Scientist: The target is a CDI immunity protein domain-containing protein from Ruminococcus.

Target sequence: MVYKDRDISPEARKFYRMLKARPAQFLGCECITFLRTYMDGMVTADRLFNGTKNIIIPYGFTDFVEWYYGDNTCQDCFECVLKAEVDEKKALDKWFSLLDEYLTALGYDPIEMIQQ

Starting binder: SKALVTKIVFILMALTSQQKDALEEYQEAKASGASKEEIEEARQYLQDVAEETQEKLKEYNKEKEAAGVKSENMEYYIRKNEKVLKEVLAELAK

Co-folded model of the target and the binder:
């Protein structure tokens, strides 16, 4: 959608870059489960204050992850990646890799620095 | 090409999700007693999403026909978008 931008917010990009630089500091653990909990809190706070509509997870990302793994039985993208990768840290790394792949496929910039 | 079909499928995934989100936002604004300005803003956004979805579905149906329909994923997401769009248009008509 060229006219209606579906890119994640600049605030979300900043959050992801800060998180990737020091994941344990922000999440308390390099774990996809902690990322999910942290982001649930962010979404709740955004709704409570009614101040902004931040696109944090891009539209359709759960469908993309289900397509990637061939598994449509998950409640959300985090569960789907964790189920497939098993290890919490590997799942966290994979989640960001999939996010970059999906953003790029939609025509947006990845979060990932090329040297990763 | 298959690269084009795959990109179309991903765009359709995003459109389905965006339609559902815009519809829910408009319905919640009306149900919660939001201001008239907030309800109209949500309605206008939903209408804009619906118009883009209609344009994309016309475009992608043409590409599906030209390609000979080799992708079940493309057909599935076109159908899914059309189903949600019917709900969106019905809500806008109220």
């Amino acid at each position: 959608m060229v006219y209606k931008d579906r890119d994640i917010s600049p605030e979300a990009r900043k959050f992801y870059r800060m998180l990737k630089a020091r994941p344990a500091q922000f999440l308390g653990c390099e774990c996809i489960t902690f990322l999910r909990t942290y982001m649930d809190g962010m979404v709740t706070a955004d709704r409570l204050f009614n101040g902004t509509k931040n696109i944090i997870i891009p539209y359709g990302f759960t469908d993309f992850v289900e397509w990637y793994y061939g598994d449509n039985t998950c409640q959300d993208c985090f569960e789907c990646v964790l189920k497939a990768e098993v290890d919490e840290k590997k799942a966290l790394d994979k989640w960001f890799s999939l996010l970059d792949e999906y953003l790029t496929a939609l025509g947006y910039d990845p979060i990932e620095m090329i040297q990763q | 090409s298959k690269a084009l079909v795959t990109k179309i499928v991903f765009i359709l995934m995003a459109l389905t999700s965006q339609q559902k989100d815009a519809l829910e936002e408009y319905q919640e604004a009306k149900a919660s007693g939001a201001s008239k300005e907030e309800i109209e803003e949500a309605r206008q956004y939903l209408q804009d999403v619906a118009e883009e979805t209609q344009e994309k579905l016309k475009e992608y149906n043409k590409e599906k026909e030209a390609a000979g329909v080799k992708s079940e994923n493309m057909e599935y997401y076109i159908r899914k978008n059309e189903k949600v769009l019917k709900e969106v248009l019905a809500e806008l008509a109220k």

Colleague: All structures and binding effects here are predicted by computation, not measured in a laboratory.

Scientist: What happens when the binder's glutamate 25 goes to leucine?

Colleague: Predicted affinity holds steady. Glu25, in the first helix, forms a salt bridge with target Lys53, whereas leucine rests against target Thr52. The charge pair seems dispensable, and the starting design remains the baseline.

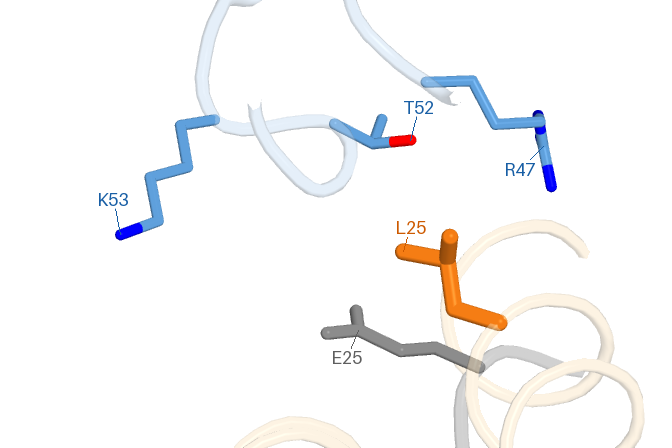
Glutamate 25 to leucine near target Arg47, Thr52 and Lys53, with the old side chain gray, the new one orange and target residues blue. The close-ups each come from a single predicted structure, whose polar contacts are dashed; a bond that most other predictions lack is treated as absent in the text.

Scientist: And alanine 14 to glycine, in the same helix?

Colleague: That comes out behind in the prediction. Ala14 sits against target Tyr59, while glycine only grazes it and its neighbors. Binder Ser17 also loses its hydrogen bond to the target's Gly60 backbone, though new polar contacts appear elsewhere. Removing the methyl group probably leaves a gap and loosens the helix.

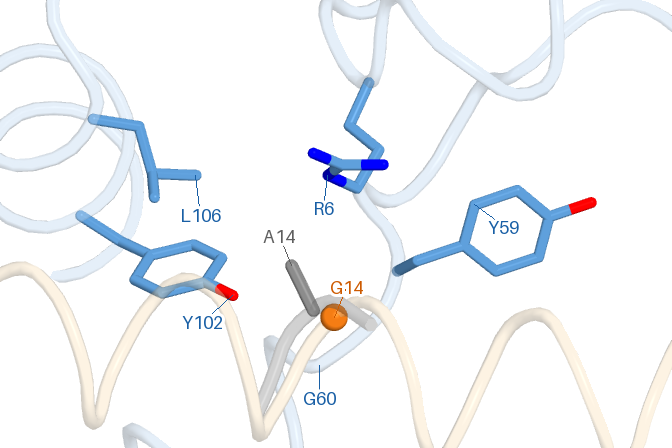
Alanine 14 to glycine, with target Arg6, Tyr59, Gly60, Tyr102 and Leu106.

Scientist: How does phenylalanine 10 to tyrosine fare?

Colleague: Predicted affinity falls sharply. Phe10 lies among the target's Phe64, Trp67, Tyr102 and Ala105, and tyrosine keeps these contacts except Tyr102. Its hydroxyl may be costly to bury in such a hydrophobic patch.

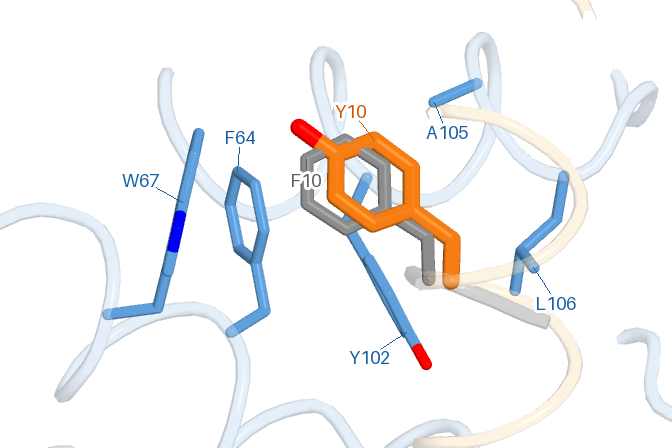
Phenylalanine 10 to tyrosine, with target Phe64, Trp67, Tyr102, Ala105 and Leu106.

Scientist: Suppose alanine 14 to glycine is paired with aspartate 48 to glutamate.

Colleague: The pair is a predicted loss. In the second helix, Glu48 reaches target Met1 and Val2, where aspartate has no lasting contact. But Gly14 again pulls away from target Tyr59, and the binder's Ser17 hydrogen bond goes. The longer acid apparently cannot make up for the glycine.

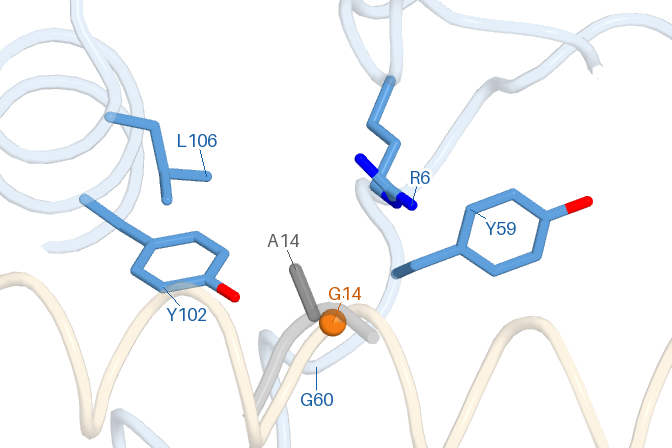
Alanine 14 to glycine, with target Arg6, Tyr59, Gly60, Tyr102 and Leu106.

Scientist: What about serine 17 to lysine?

Colleague: It is predicted to be very harmful. Lysine still touches target Tyr59 but loses serine's hydrogen bond to the target's Gly60 backbone, and binder Asp21 loses its own to Tyr59. A long, charged side chain probably disrupts a close approach to this loop.

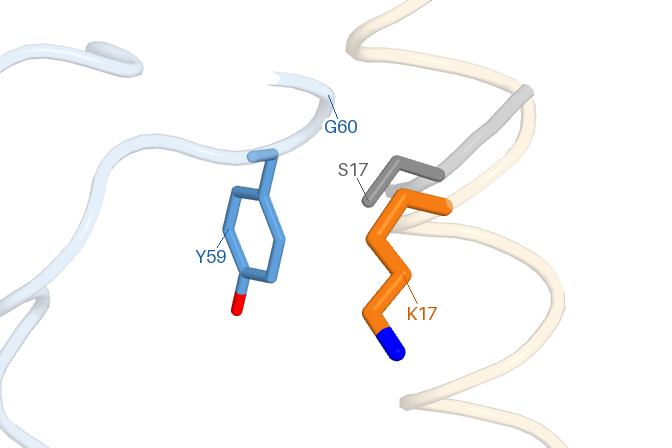
Serine 17 to lysine, with target Tyr59 and Gly60.

Scientist: Does methionine 13 to leucine change anything?

Colleague: Predicted affinity rises, and this mutant becomes the baseline. Leucine keeps methionine's contacts with target Asp63 and Phe64 but gives up Trp67, which binder Tyr77 now meets. Binder Ala14 gains contact with target Leu106 and a backbone hydrogen bond to target Tyr102. The shorter, branched side chain may let the helices settle more snugly. The binder's Ser17 bond to target Gly60 disappears, so it seems not to be essential.

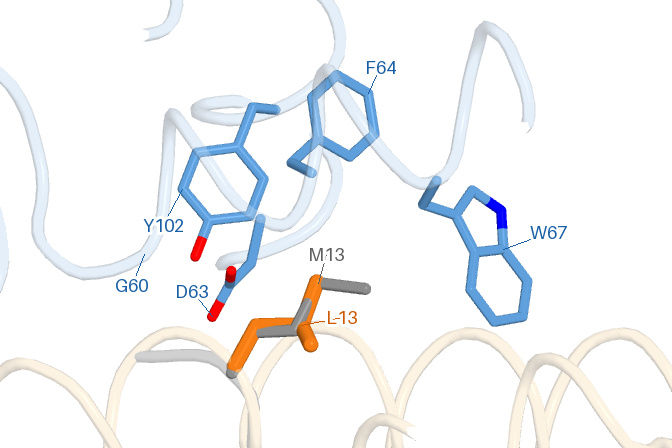
Methionine 13 to leucine, with target Gly60, Asp63, Phe64, Trp67 and Tyr102.

Scientist: With Leu13 in place, what does glutamate 52 to glycine do?

Colleague: It is predicted to be harmless, and the baseline stays. The second helix loses its salt bridge to target Arg6. Binder Gln18 also loses its hydrogen bond to that arginine, while picking up target Tyr3. These polar links may add little, perhaps because water competes for them.

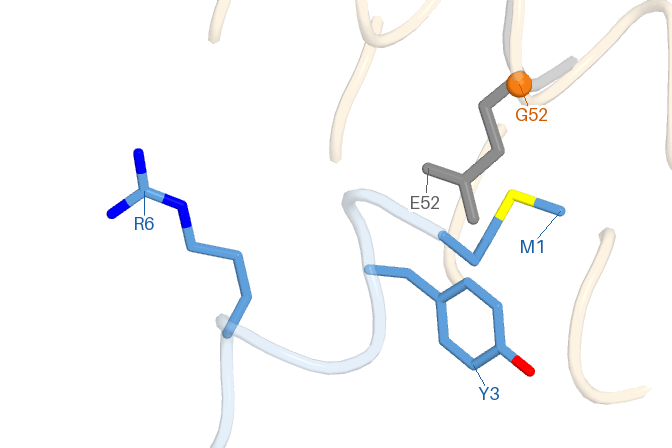
Glutamate 52 to glycine, with target Met1, Tyr3 and Arg6.

Scientist: And glutamine 18 to phenylalanine, together with glutamate 52 to glutamine?

Colleague: This mutant comes out behind in the prediction. Phe18 contacts target Val2, Tyr3 and Arg6, giving up glutamine's hydrogen bond to Arg6 and its contact with target Tyr59. Gln52 trades the salt bridge for a hydrogen bond to Tyr3, and binder Ala14 leaves Tyr59. Since position 52 tolerates glycine, I suspect the ring and the lost Tyr59 packing, but neither edit is isolated.

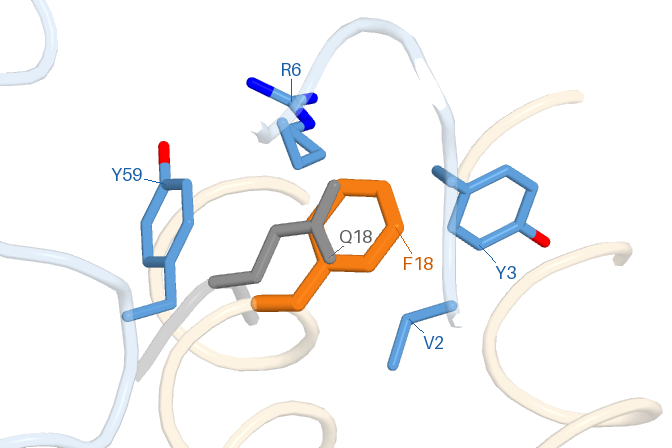
Glutamine 18 to phenylalanine, with target Val2, Tyr3, Arg6 and Tyr59.

Scientist: How about phenylalanine 10 to tryptophan with lysine 80 to tyrosine?

Colleague: Predicted affinity falls. Trp10 keeps the contacts with target Phe64, Trp67 and Ala105, and adds a backbone hydrogen bond to target Tyr102. In the third helix, Tyr80 merely brushes target Asp63, with which lysine forms a salt bridge. Either the bulkier ring or the missing charge could be responsible.

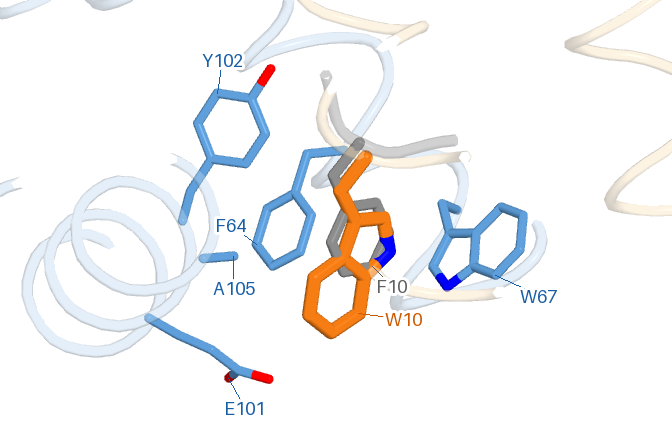
Phenylalanine 10 to tryptophan, with target Phe64, Trp67, Glu101, Tyr102 and Ala105.

Scientist: Take lysine 7 to serine with tyrosine 77 to phenylalanine.

Colleague: The prediction shows neither gain nor loss. Lys7 only skims target Ala105, and serine makes no lasting contact. Phe77 loses tyrosine's hydrogen bond to target Glu66 but lies against Asp63, Glu66 and Trp67 there, which suggests the ring matters more than the hydroxyl.

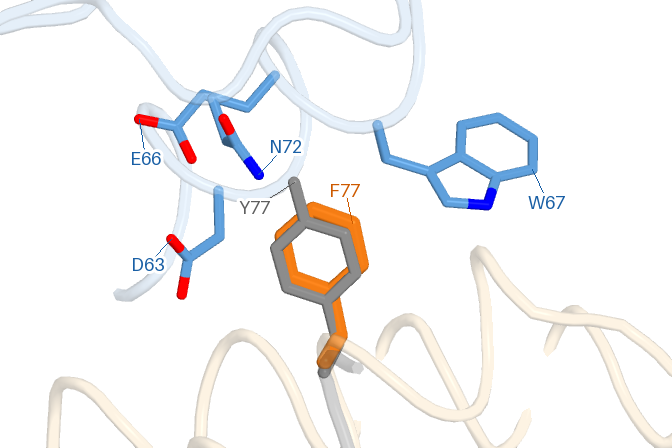
Tyrosine 77 to phenylalanine, with target Asp63, Glu66, Trp67 and Asn72.

Scientist: What comes of methionine 74 to lysine?

Colleague: Predicted affinity is about the same. Both side chains lean on target Trp67 from the third helix, so lysine's hydrocarbon stem can plausibly stand in for methionine. Binder Ala14 loses touch with target Leu106 at no evident cost.

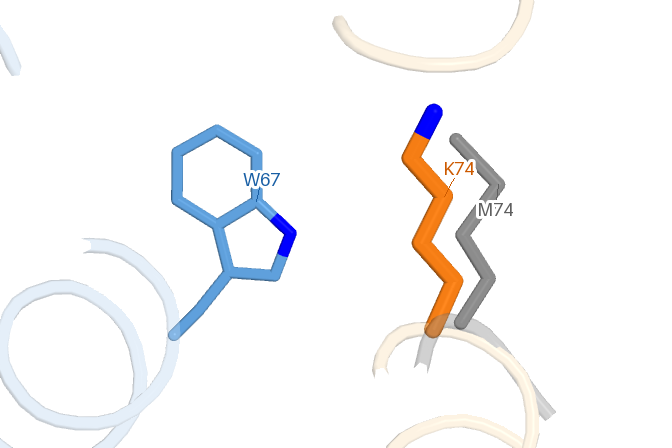
Methionine 74 to lysine, with target Trp67.

Scientist: And next door, asparagine 73 to arginine?

Colleague: That is a large predicted loss. Arginine keeps asparagine's contact with target Trp67 and adds a hydrogen bond to its backbone. However, binder Ala14 loses its links to target Tyr102 and Leu106, and binder Tyr77 leaves target Asp63. The long side chain may shift the whole binder, a cost that the new bond would not repay.

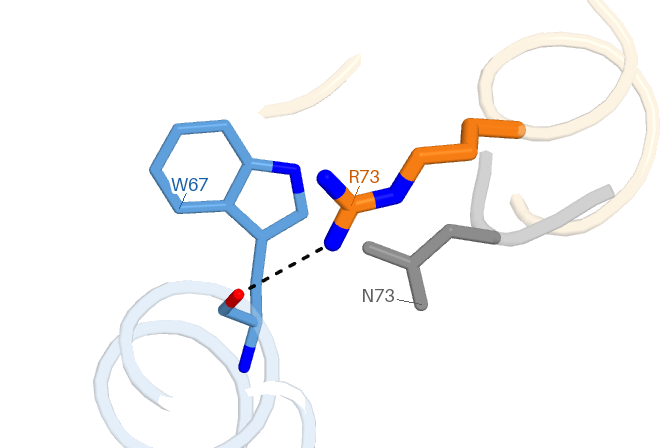
Asparagine 73 to arginine, with target Trp67.

Scientist: What if glutamate 52 goes to serine?

Colleague: It comes out level in the prediction. The salt bridge to target Arg6 goes, and serine just grazes target Val2. As with glycine, the binder seems to manage without this charge.

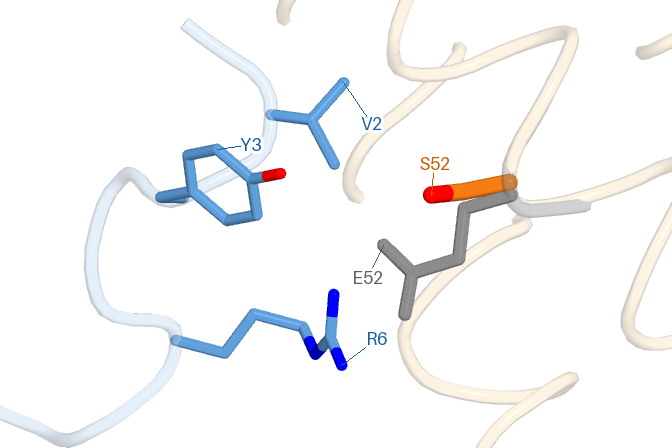
Glutamate 52 to serine, with target Val2, Tyr3 and Arg6.

Scientist: Consider leucine 13 to methionine plus alanine 14 to isoleucine.

Colleague: The combination comes out far behind in the prediction. Met13 regains target Trp67, which binder Tyr77 loses. Ile14 keeps target Tyr59 and Leu106 and adds Arg6, but lacks alanine's backbone hydrogen bond to target Tyr102. Restoring methionine undoes an earlier predicted gain, and isoleucine may be too bulky for alanine's spot, though their shares are uncertain.

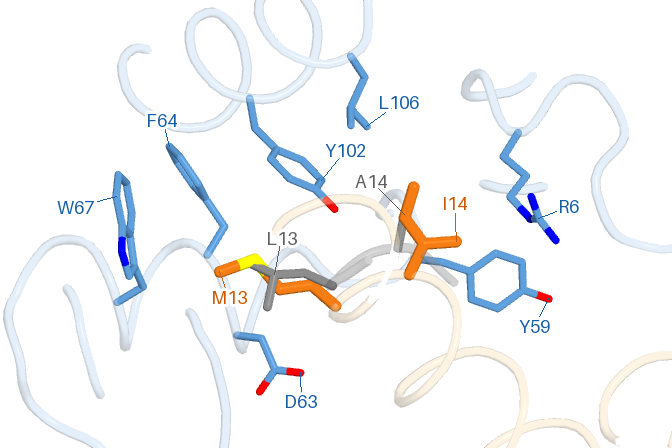
Alanine 14 to isoleucine and leucine 13 to methionine, with target Arg6, Tyr59, Asp63, Phe64, Trp67, Tyr102 and Leu106.

Scientist: How does tyrosine 76 to lysine compare?

Colleague: Predicted affinity hardly moves, so the baseline still carries only the Leu13 edit. Either residue makes just glancing contact with target Asn72, so this third-helix position probably contributes little.

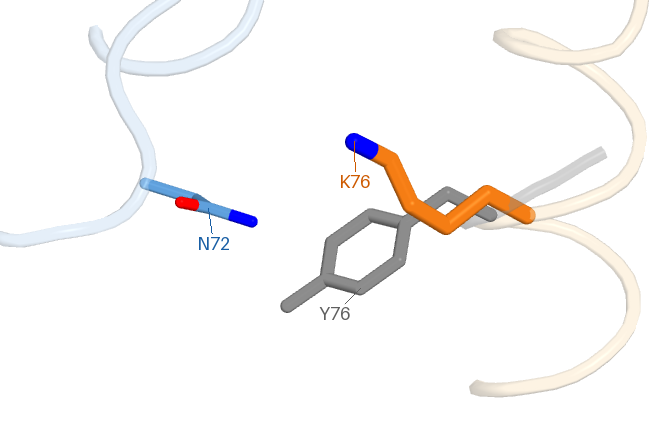
Tyrosine 76 to lysine, with target Asn72.

Scientist: And valine 9 to phenylalanine with phenylalanine 10 to isoleucine?

Colleague: Together they are predicted to be helpful, and both join the baseline. Phe9 contacts target Trp67, as valine does, but offers a broader surface. Ile10 gives up Trp67, keeps target Phe64 and Ala105, and adds Tyr102 and Leu106. Binder Tyr45 also reaches target Lys4, while binder Ala14 loses its backbone hydrogen bond. The pair may divide the hydrophobic patch more effectively, but neither edit can be credited alone.

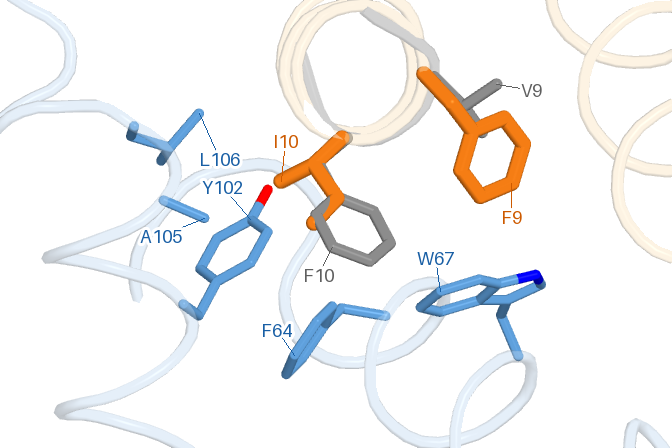
Phenylalanine 10 to isoleucine and valine 9 to phenylalanine, with target Phe64, Trp67, Tyr102, Ala105 and Leu106.

Scientist: Which design is best overall?

Colleague: The one with Phe9, Ile10 and Leu13. It comes out far ahead of the start in the prediction, and its interface is modelled with confidence.

Its sequence is: SKALVTKIFIILLALTSQQKDALEEYQEAKASGASKEEIEEARQYLQDVAEETQEKLKEYNKEKEAAGVKSENMEYYIRKNEKVLKEVLAELAK

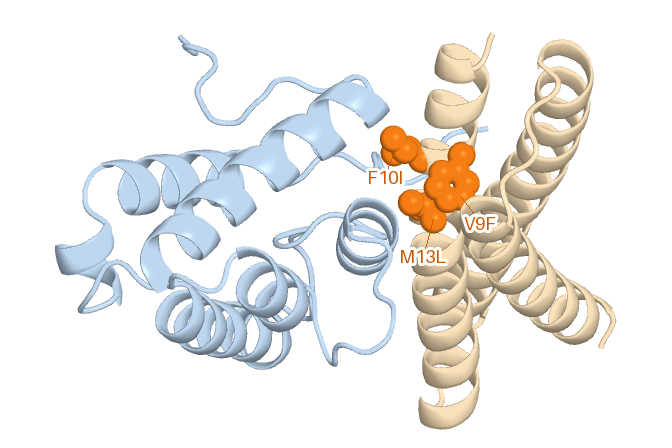
The whole final complex, with the target pale blue, the binder pale orange and side chains that differ from the start as orange spheres.

Scientist: So what does this target want from a binder?

Colleague: The predictions favor well-fitted hydrophobic side chains against the target's Phe64, Trp67, Tyr102, Ala105 and Leu106. On the binder's first helix, that means phenylalanine at 9 paired with isoleucine at 10, and leucine at 13. Near target Tyr59 they favor keeping the binder's small Ala14 and Ser17, along with polar Gln18 and Asp21. On the third helix they favor compact Asn73 and an aromatic ring at 77 beside target Trp67, with Lys80 retained opposite target Asp63, though its own value is unresolved.

Binder positions 25, 52, 74 and 76 tolerate the individual swaps tried. The predictions argue against tyrosine at 10, glycine at 14, lysine at 17 and arginine at 73, and less certainly against bulkier residues at 10, 14 and 18. Overall, they favor close packing over extra hydrogen bonds or peripheral salt bridges.